# Reshaping a nanobody against the ParE protein

A tryptophan on a strand of the target was the landmark of this site, lying beside two lysine-rich helices. The target was plasmid stabilization system protein ParE from an unclassified Flavobacterium, and the binder was a nanobody, numbered here sequentially along its chain. All structures and outcomes below were computed, so they are plausible predictions that remain unverified.

Target: MEKNLKVVWTDTAKNHLKTIFNYYKEKSIQGANNIKSEILGTTKNIHFREQYQRDEIEPEYRRIIVRDYKILYFVKDEVIYISKIFSTKRNL

Starting nanobody: QVQLVESGGGSVQAGGSLRLSCVASGDTFDTAVFGWFRQAPGKEREGVAALITSTGTTYYADSVKGRFTVSLDNAKNTVYLQMNSLKPEDTALYYCAALEYDNFDPLDEDFYIYWGQGTQVTVSA

Co-folded model of the target and the binder:
């Protein structure tokens, strides 16, 4: 019986998500909700350790690209930790 | 995709009780937390109560502790908010919401993805 690894957010990543949400909310509440749902949904669908490739700059992490954001995660003790989210085009 | 529909709102006198219901439908497999939120006119929406689906653990805002009880009927996919000893300051539009992670603050609306359209509760002095 194979089960998916649990996905857990670090406090750092939670703060990054709130910053991104607040940035979009100043422009449009609908846009803010859309990016939030996309990030949360994409991270919920990480089921396996090697599902995404290693980050080229910080190779201890694996990376997911959502729009112009890079989401970094690592696996420890059979748990997937969402660790950082940052813009590849903006300093957030 | 989860759809949430609230019901049970209405008008009561201070000291009265109401029970709100929230029926969840769609792909509820991934729902980890149900939350209740409320928004009074001209105020920001605030977290009221939440329930972790896997453990039954509940959370309450200080303003409602001891008066409100959140519960879940898994067979009916229905979340309830029992509201006792109601006060005029409880008057608000009440929303049900769902969250797919159990390690976020369950009373922080910014992490919730799915929302109902709300049910009005009015408490007269």
């Amino acid at each position: 019986m194979e089960k998916n690894l649990k996905v857990v957010w670090t406090d750092t990543a939670k703060n990054h998500l709130k910053t991104i949400f607040n940035y979009y909310k100043e422009k449009s509440i609908q846009g803010a909700n859309n990016i939030k749902s996309e990030i949360l949904g994409t991270t919920k669908n990480i089921h396996f350790r090697e599902q995404y490739q290693r980050d080229e700059i910080e190779p201890e992490y694996r990376r997911i690209i959502v729009r112009d954001y890079k989401i970094l995660y690592f696996v420890k003790d059979e748990v997937i930790y969402i660790s950082k989210i940052f813009s590849t085009k903006r300093n957030l | 995709q989860v759809q949430l529909v609230e019901s049970g709102g209405g008008s009561v006198q201070a000291g009265g009780s109401l029970r709100l219901s929230c029926v969840a439908s769609g792909d509820t497999f991934d729902t980890a937390v149900f939350g209740w939120f409320r928004q009074a006119p001209g105020k920001e929406r605030e977290g009221v109560a939440a329930l972790i689906t896997s453990t039954g653990t509940t959370y309450y805002a200080d303003s409602v502790k001891g008066r409100f009880t959140v519960s879940l009927d898994n067979a009916k996919n229905t979340v309830y908010l029992q509201m006792n000893s109601l006060k005029p300051e409880d008057t608000a539009l009440y929303y049900c919401a769902a969250l797919e992670y159990d390690n976020f603050d369950p009373l922080d609306e910014d992490f919730y993805i799915y929302w109902g359209q709300g049910t009005q509760v009015t408490v007269s002095a």

Each variant was built on and compared with the best design so far, called the reference. Changed positions belong to the binder and lie in CDR3 unless noted.

## F to G at position 104, D to P at 110

F104 packed against the target's W9, K14 and L40. D110 formed a salt bridge with target K18, touched F21 and hydrogen-bonded through its backbone to K36. The pair was expected to hurt badly, leaving no reliable pose. Glycine removes the ring, while proline removes both the charge and the backbone NH, so either could have been responsible.

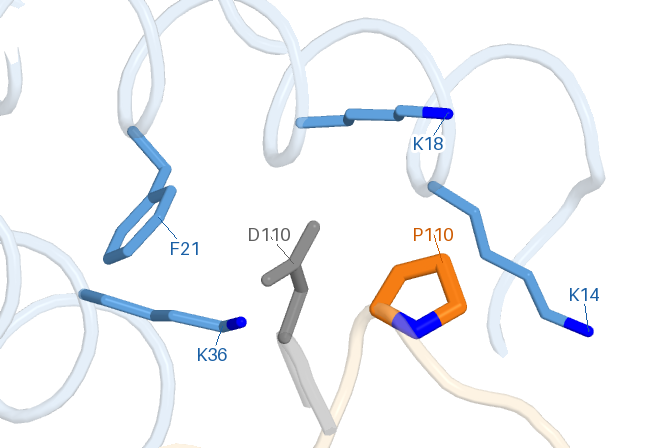
D to P at binder position 110 near target K18, F21 and K36, with the old side chain gray, the new one orange and target residues blue. The close-ups each come from a single predicted structure, whose polar contacts are dashed; the text goes by what most predictions agree on, which may be fewer bonds.

## N to E at position 103, F to V at 104, D to Q at 108

N103 hydrogen-bonded to the target's W9 backbone and to K14, F104 lay against W9, and D108 paired with target K18. These changes were expected to hurt greatly. The complex became uncertain, perhaps because a ring and a salt bridge were removed together.

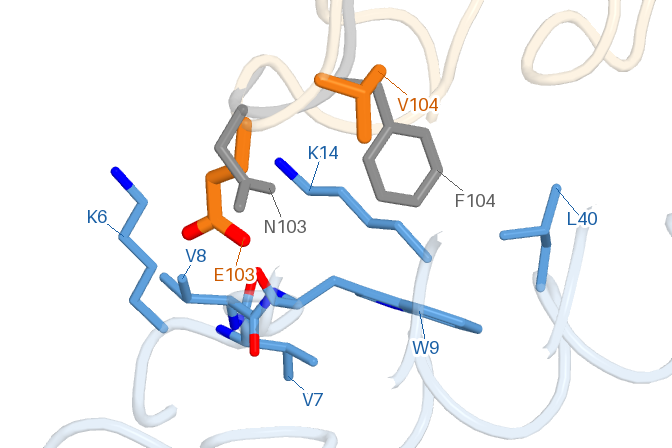
F to V at 104 and N to E at 103, overlaid on the reference pose near target V8, W9 and K14.

## Y to L at position 101, D to E at 102, E to L at 109

Y101 packed on target V7, W9, L40 and K44, with hydrogen bonds to T43 and the L40 and K44 backbones. D102 paired with target K6, and E109 grazed K36. The result was expected to hurt severely, with no dependable placement. Leucine may have covered the patch less well than a ring.

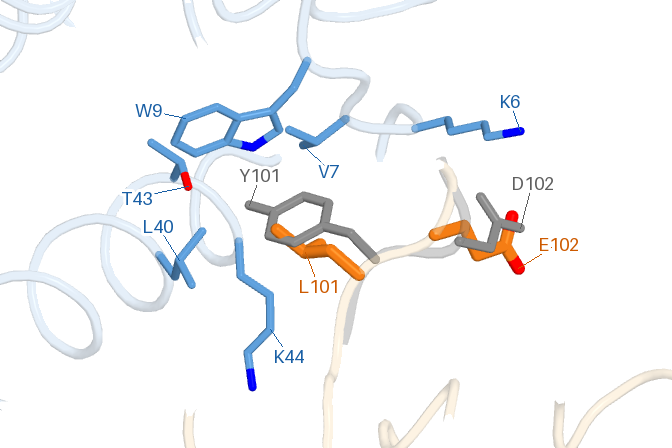
Y to L at 101 and D to E at 102 near target K6, V7, W9 and L40.

## Y to F at position 101, F to R at 104

Both original rings rested on the target's W9 and L40. Changing them was expected to hurt a great deal, and the pose became unreliable. Arginine put positive charge where F104 had met target K14, a plausible but unisolated cause.

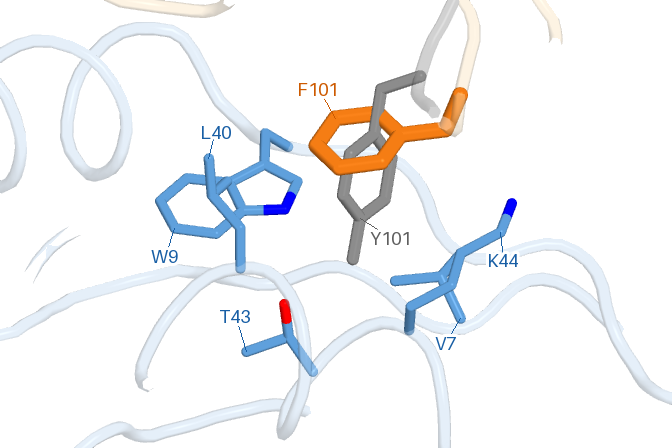
Y to F at 101, overlaid on the reference pose near target V7, W9 and L40.

## F to N at position 104, E to N at 109, Y to R at 112

F104 covered target W9, E109 skimmed K36, and Y112's backbone bonded to that same lysine. This set was expected to hurt heavily. No convincing complex emerged, possibly because it sacrificed nonpolar packing and made the loop more positive beside lysines.

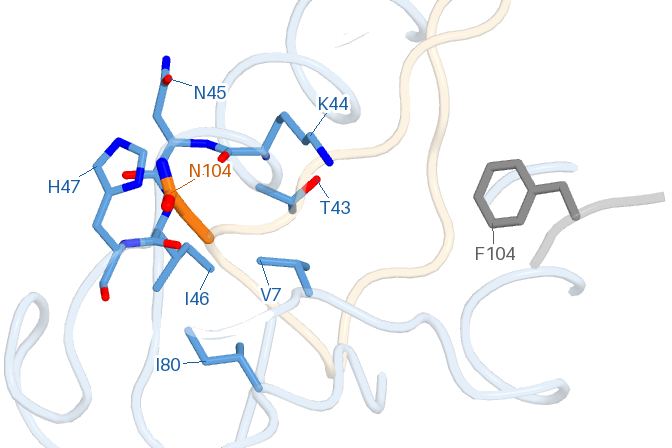
F to N at 104, overlaid on the reference pose, with target V7, T43 and K44 among the residues drawn.

## Y to F at position 101, D to Y at 110, F to Q at 111

Y101 sat against target V7 and W9, D110 paired with K18, and F111 packed on L17. The combination was expected to hurt substantially, leaving the pose in doubt. Losing the acid or the cover over L17 could have explained it.

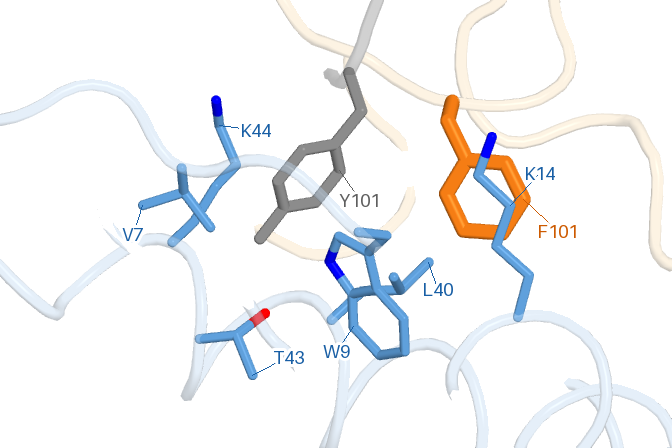
Y to F at 101 near target V7, W9, L40 and T43.

## F to Y at position 34, D to E at 102, N to D at 103

F34, in CDR1, had no lasting target contact. D102 paired with target K6, and N103 bonded to the W9 backbone. Together the changes were expected to hurt. Y34 stayed clear of the target and E102 kept the salt bridge, but D103 lost the W9 bond and Y101 lost its bond to L40. Aspartate's charge may have suited this strand poorly.

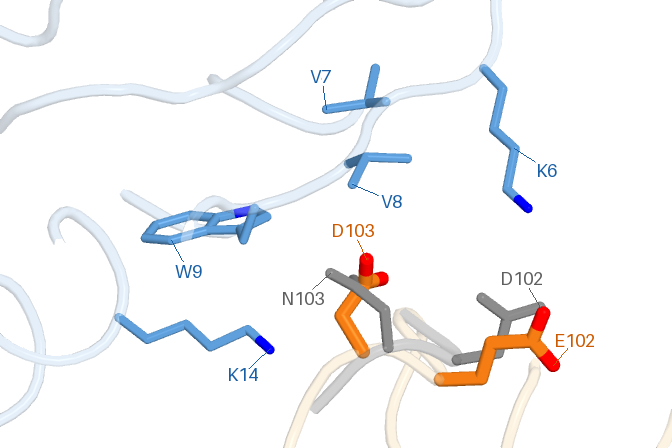
N to D at 103 and D to E at 102 near target K6, V8, W9 and K14.

## F to I at position 104, Y to W at 112

F104 contacted target W9, K14 and L40, while Y112 offered a backbone bond to K36. Although both replacements were hydrophobic, they were expected to hurt sharply, and no trustworthy pose remained. Branched isoleucine may have fitted poorly in place of a flat ring, or tryptophan may have crowded the loop.

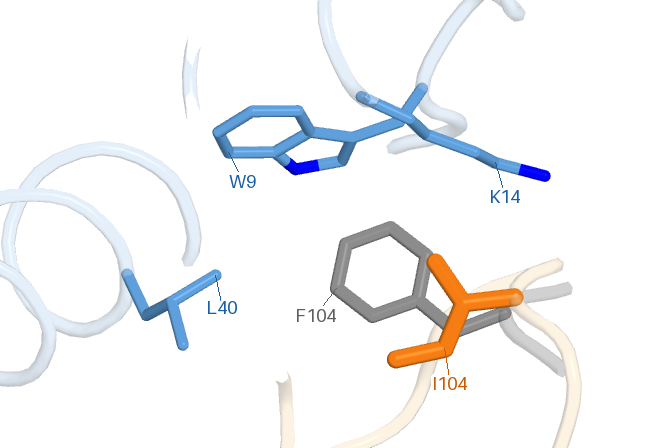
F to I at 104, overlaid on the reference pose near target W9, K14 and L40.

## Y to F at position 101, I to V at 113

Y101 combined ring packing with hydrogen bonds around target T43, and I113 touched target L40. This pair was expected to help and became the reference. F101 gave up the hydrogen bonds but kept the packing and extended it to T43, while V113 still met L40. The ring apparently mattered more than its hydroxyl, though the gain could have come from either change.

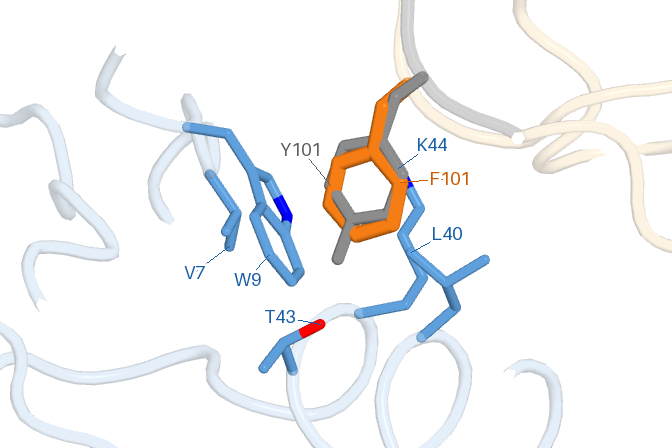
Y to F at 101 near target V7, W9, L40, T43 and K44.

## E to D at position 109, D to W at 110

E109 only brushed target K36, whereas D110 paired with K18 and touched F21. The changes were expected to hurt. D109 made no lasting contact, and W110 spread across target L17, K18, F21 and K36 without a salt bridge. The binder's F111 also lost L17, and Y112 lost its K36 bond, suggesting that the bulky ring displaced its neighbors.

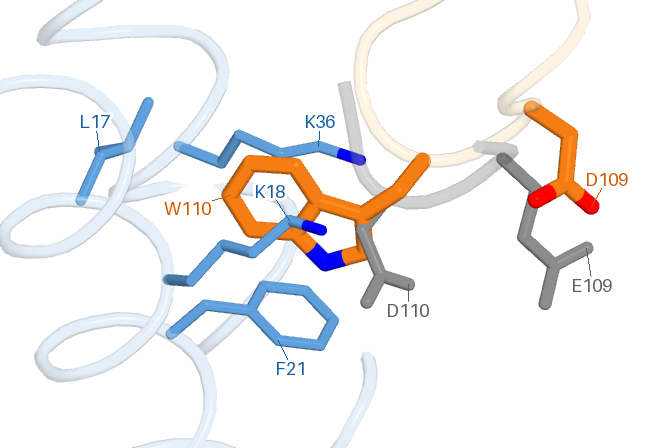
D to W at 110 and E to D at 109 near target L17, K18, F21 and K36.

## D to S at position 30, E to L at 100, N to G at 103

D30, in CDR1, and E100 both touched target K44, with E100 also bonding to it through the backbone. N103 lay along target V8 and W9. The trio was expected to help and was carried forward.

S30 and L100 preserved the K44 contacts, L100 added target L40, and V113 gained S37. G103 kept only its backbone bond to K14, and D102 lost its K6 salt bridge. Extra nonpolar packing on the helix may have outweighed the losses along the strand.

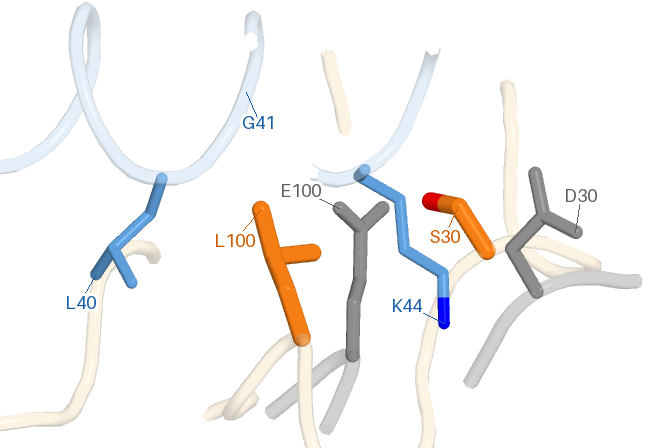
E to L at 100 and D to S at 30 near target L40, G41 and K44.

## D to Y at position 110, F to W at 111, Y to K at 112

D110 paired with target K18, F111 packed on L17 and K18, and Y112's backbone held K36. Replacing them was expected to hurt considerably, with no credible pose. Added bulk and a more positive charge probably sat badly among the lysines.

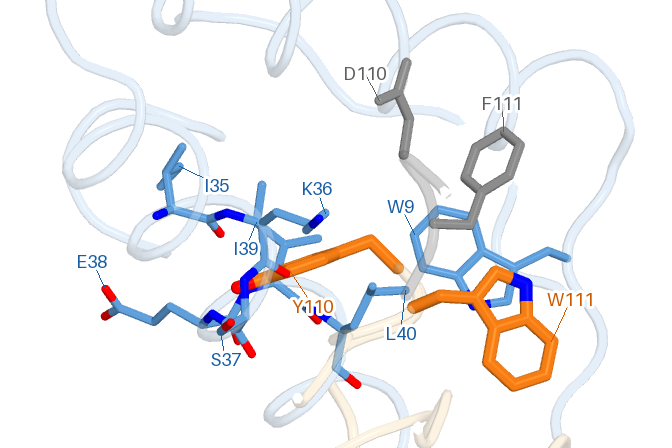
D to Y at 110 and F to W at 111, overlaid on the reference pose, with target K36, S37 and L40 among the residues drawn.

## F to Y at position 101, L to F at 107

F101 packed on the patch around target V7, W9 and T43, while L107 had no persistent target contact. This variant was expected to hurt. Y101 hydrogen-bonded to T43 and K44, and F107 remained off the interface. Those bonds may not have repaid the cost of taking the hydroxyl out of water.

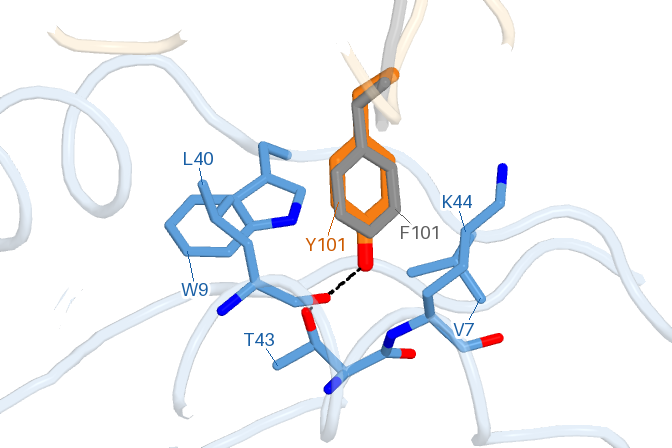
F to Y at 101 near target V7, W9, T43 and K44.

## F to Y at position 34, D to E at 102, L to F at 107

None of these residues, including F34 in CDR1, steadily touched the target in the reference. The changes were expected to help, and all were kept. The replacements made no steady contacts either, so the interface did not explain the gain. Their success did hint that D103 and Y101 had been the liabilities when these changes appeared earlier, although the backgrounds differed.

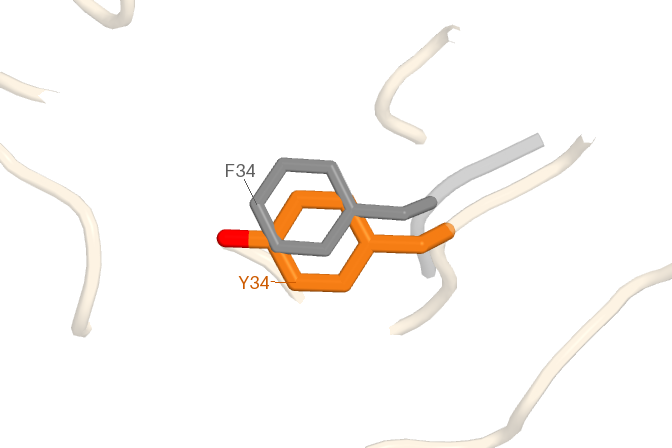
F to Y at 34, with no target residue close enough to draw.

## S to N at position 30, F to T at 104, D to Q at 110

S30, in CDR1, bonded through its backbone to target K44, F104 packed on W9 and K14, and D110 paired with K18. The set was expected to hurt badly and gave no secure pose. Removing the ring and the acid together was the likeliest reason.

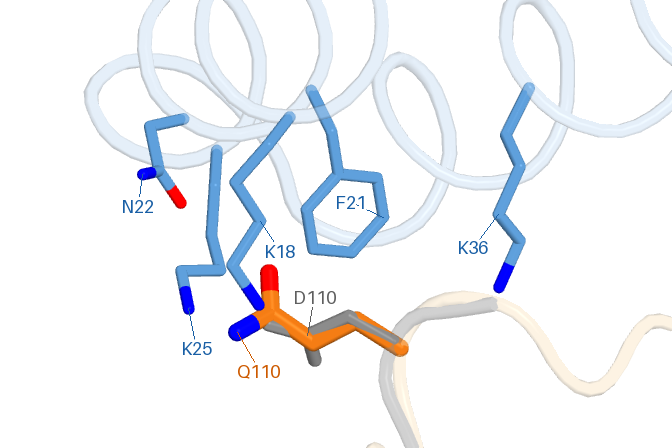
D to Q at 110, overlaid on the reference pose near target K18, F21 and K36.

## G to E at position 103, F to D at 104, V to Q at 113

G103's backbone bonded to target K14, F104 lay on W9, and V113 touched S37 and L40. A large setback was expected, and the binder could not be placed reliably. Polar side chains probably made poor partners for W9 and L40.

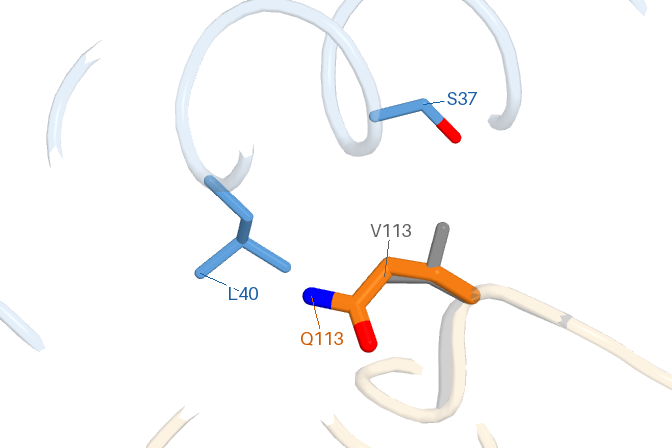
V to Q at 113, overlaid on the reference pose near target S37 and L40.

## What the predictions favor

The best design carried S30, Y34, L100, F101, E102, G103, F107 and V113. It was predicted to be far better than the start, with a confidently modelled interface.

Final nanobody: QVQLVESGGGSVQAGGSLRLSCVASGDTFSTAVYGWFRQAPGKEREGVAALITSTGTTYYADSVKGRFTVSLDNAKNTVYLQMNSLKPEDTALYYCAALLFEGFDPFDEDFYVYWGQGTQVTVSA

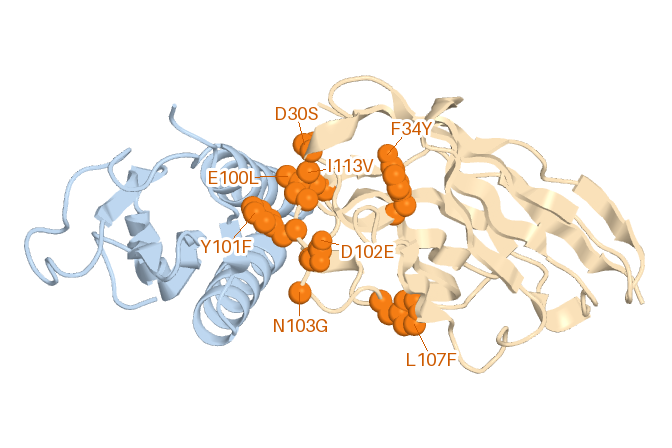
The final complex, with the target pale blue, the binder pale orange and side chains that differ from the start as orange spheres.

The predictions favored a nonpolar core: binder F101 and F104 against target W9, L100 and V113 against L40, and F111 against L17. Around it, they favored acids at binder positions 108 and 110 to pair with target K18. Backbone hydrogen bonds completed the interface, from binder positions 30 and 100 to K44, 103 to K14, and 110 and 112 to K36.

They argued against replacing F104 or D110, since every variant that did so fared worse, although always alongside other changes. Extra bulk at 110, acids at 103 and added positive charge in CDR3 also looked unfavorable. Additional contacts were no guarantee of improvement, and the best design managed without either the hydroxyl at 101 or the salt bridge to target K6.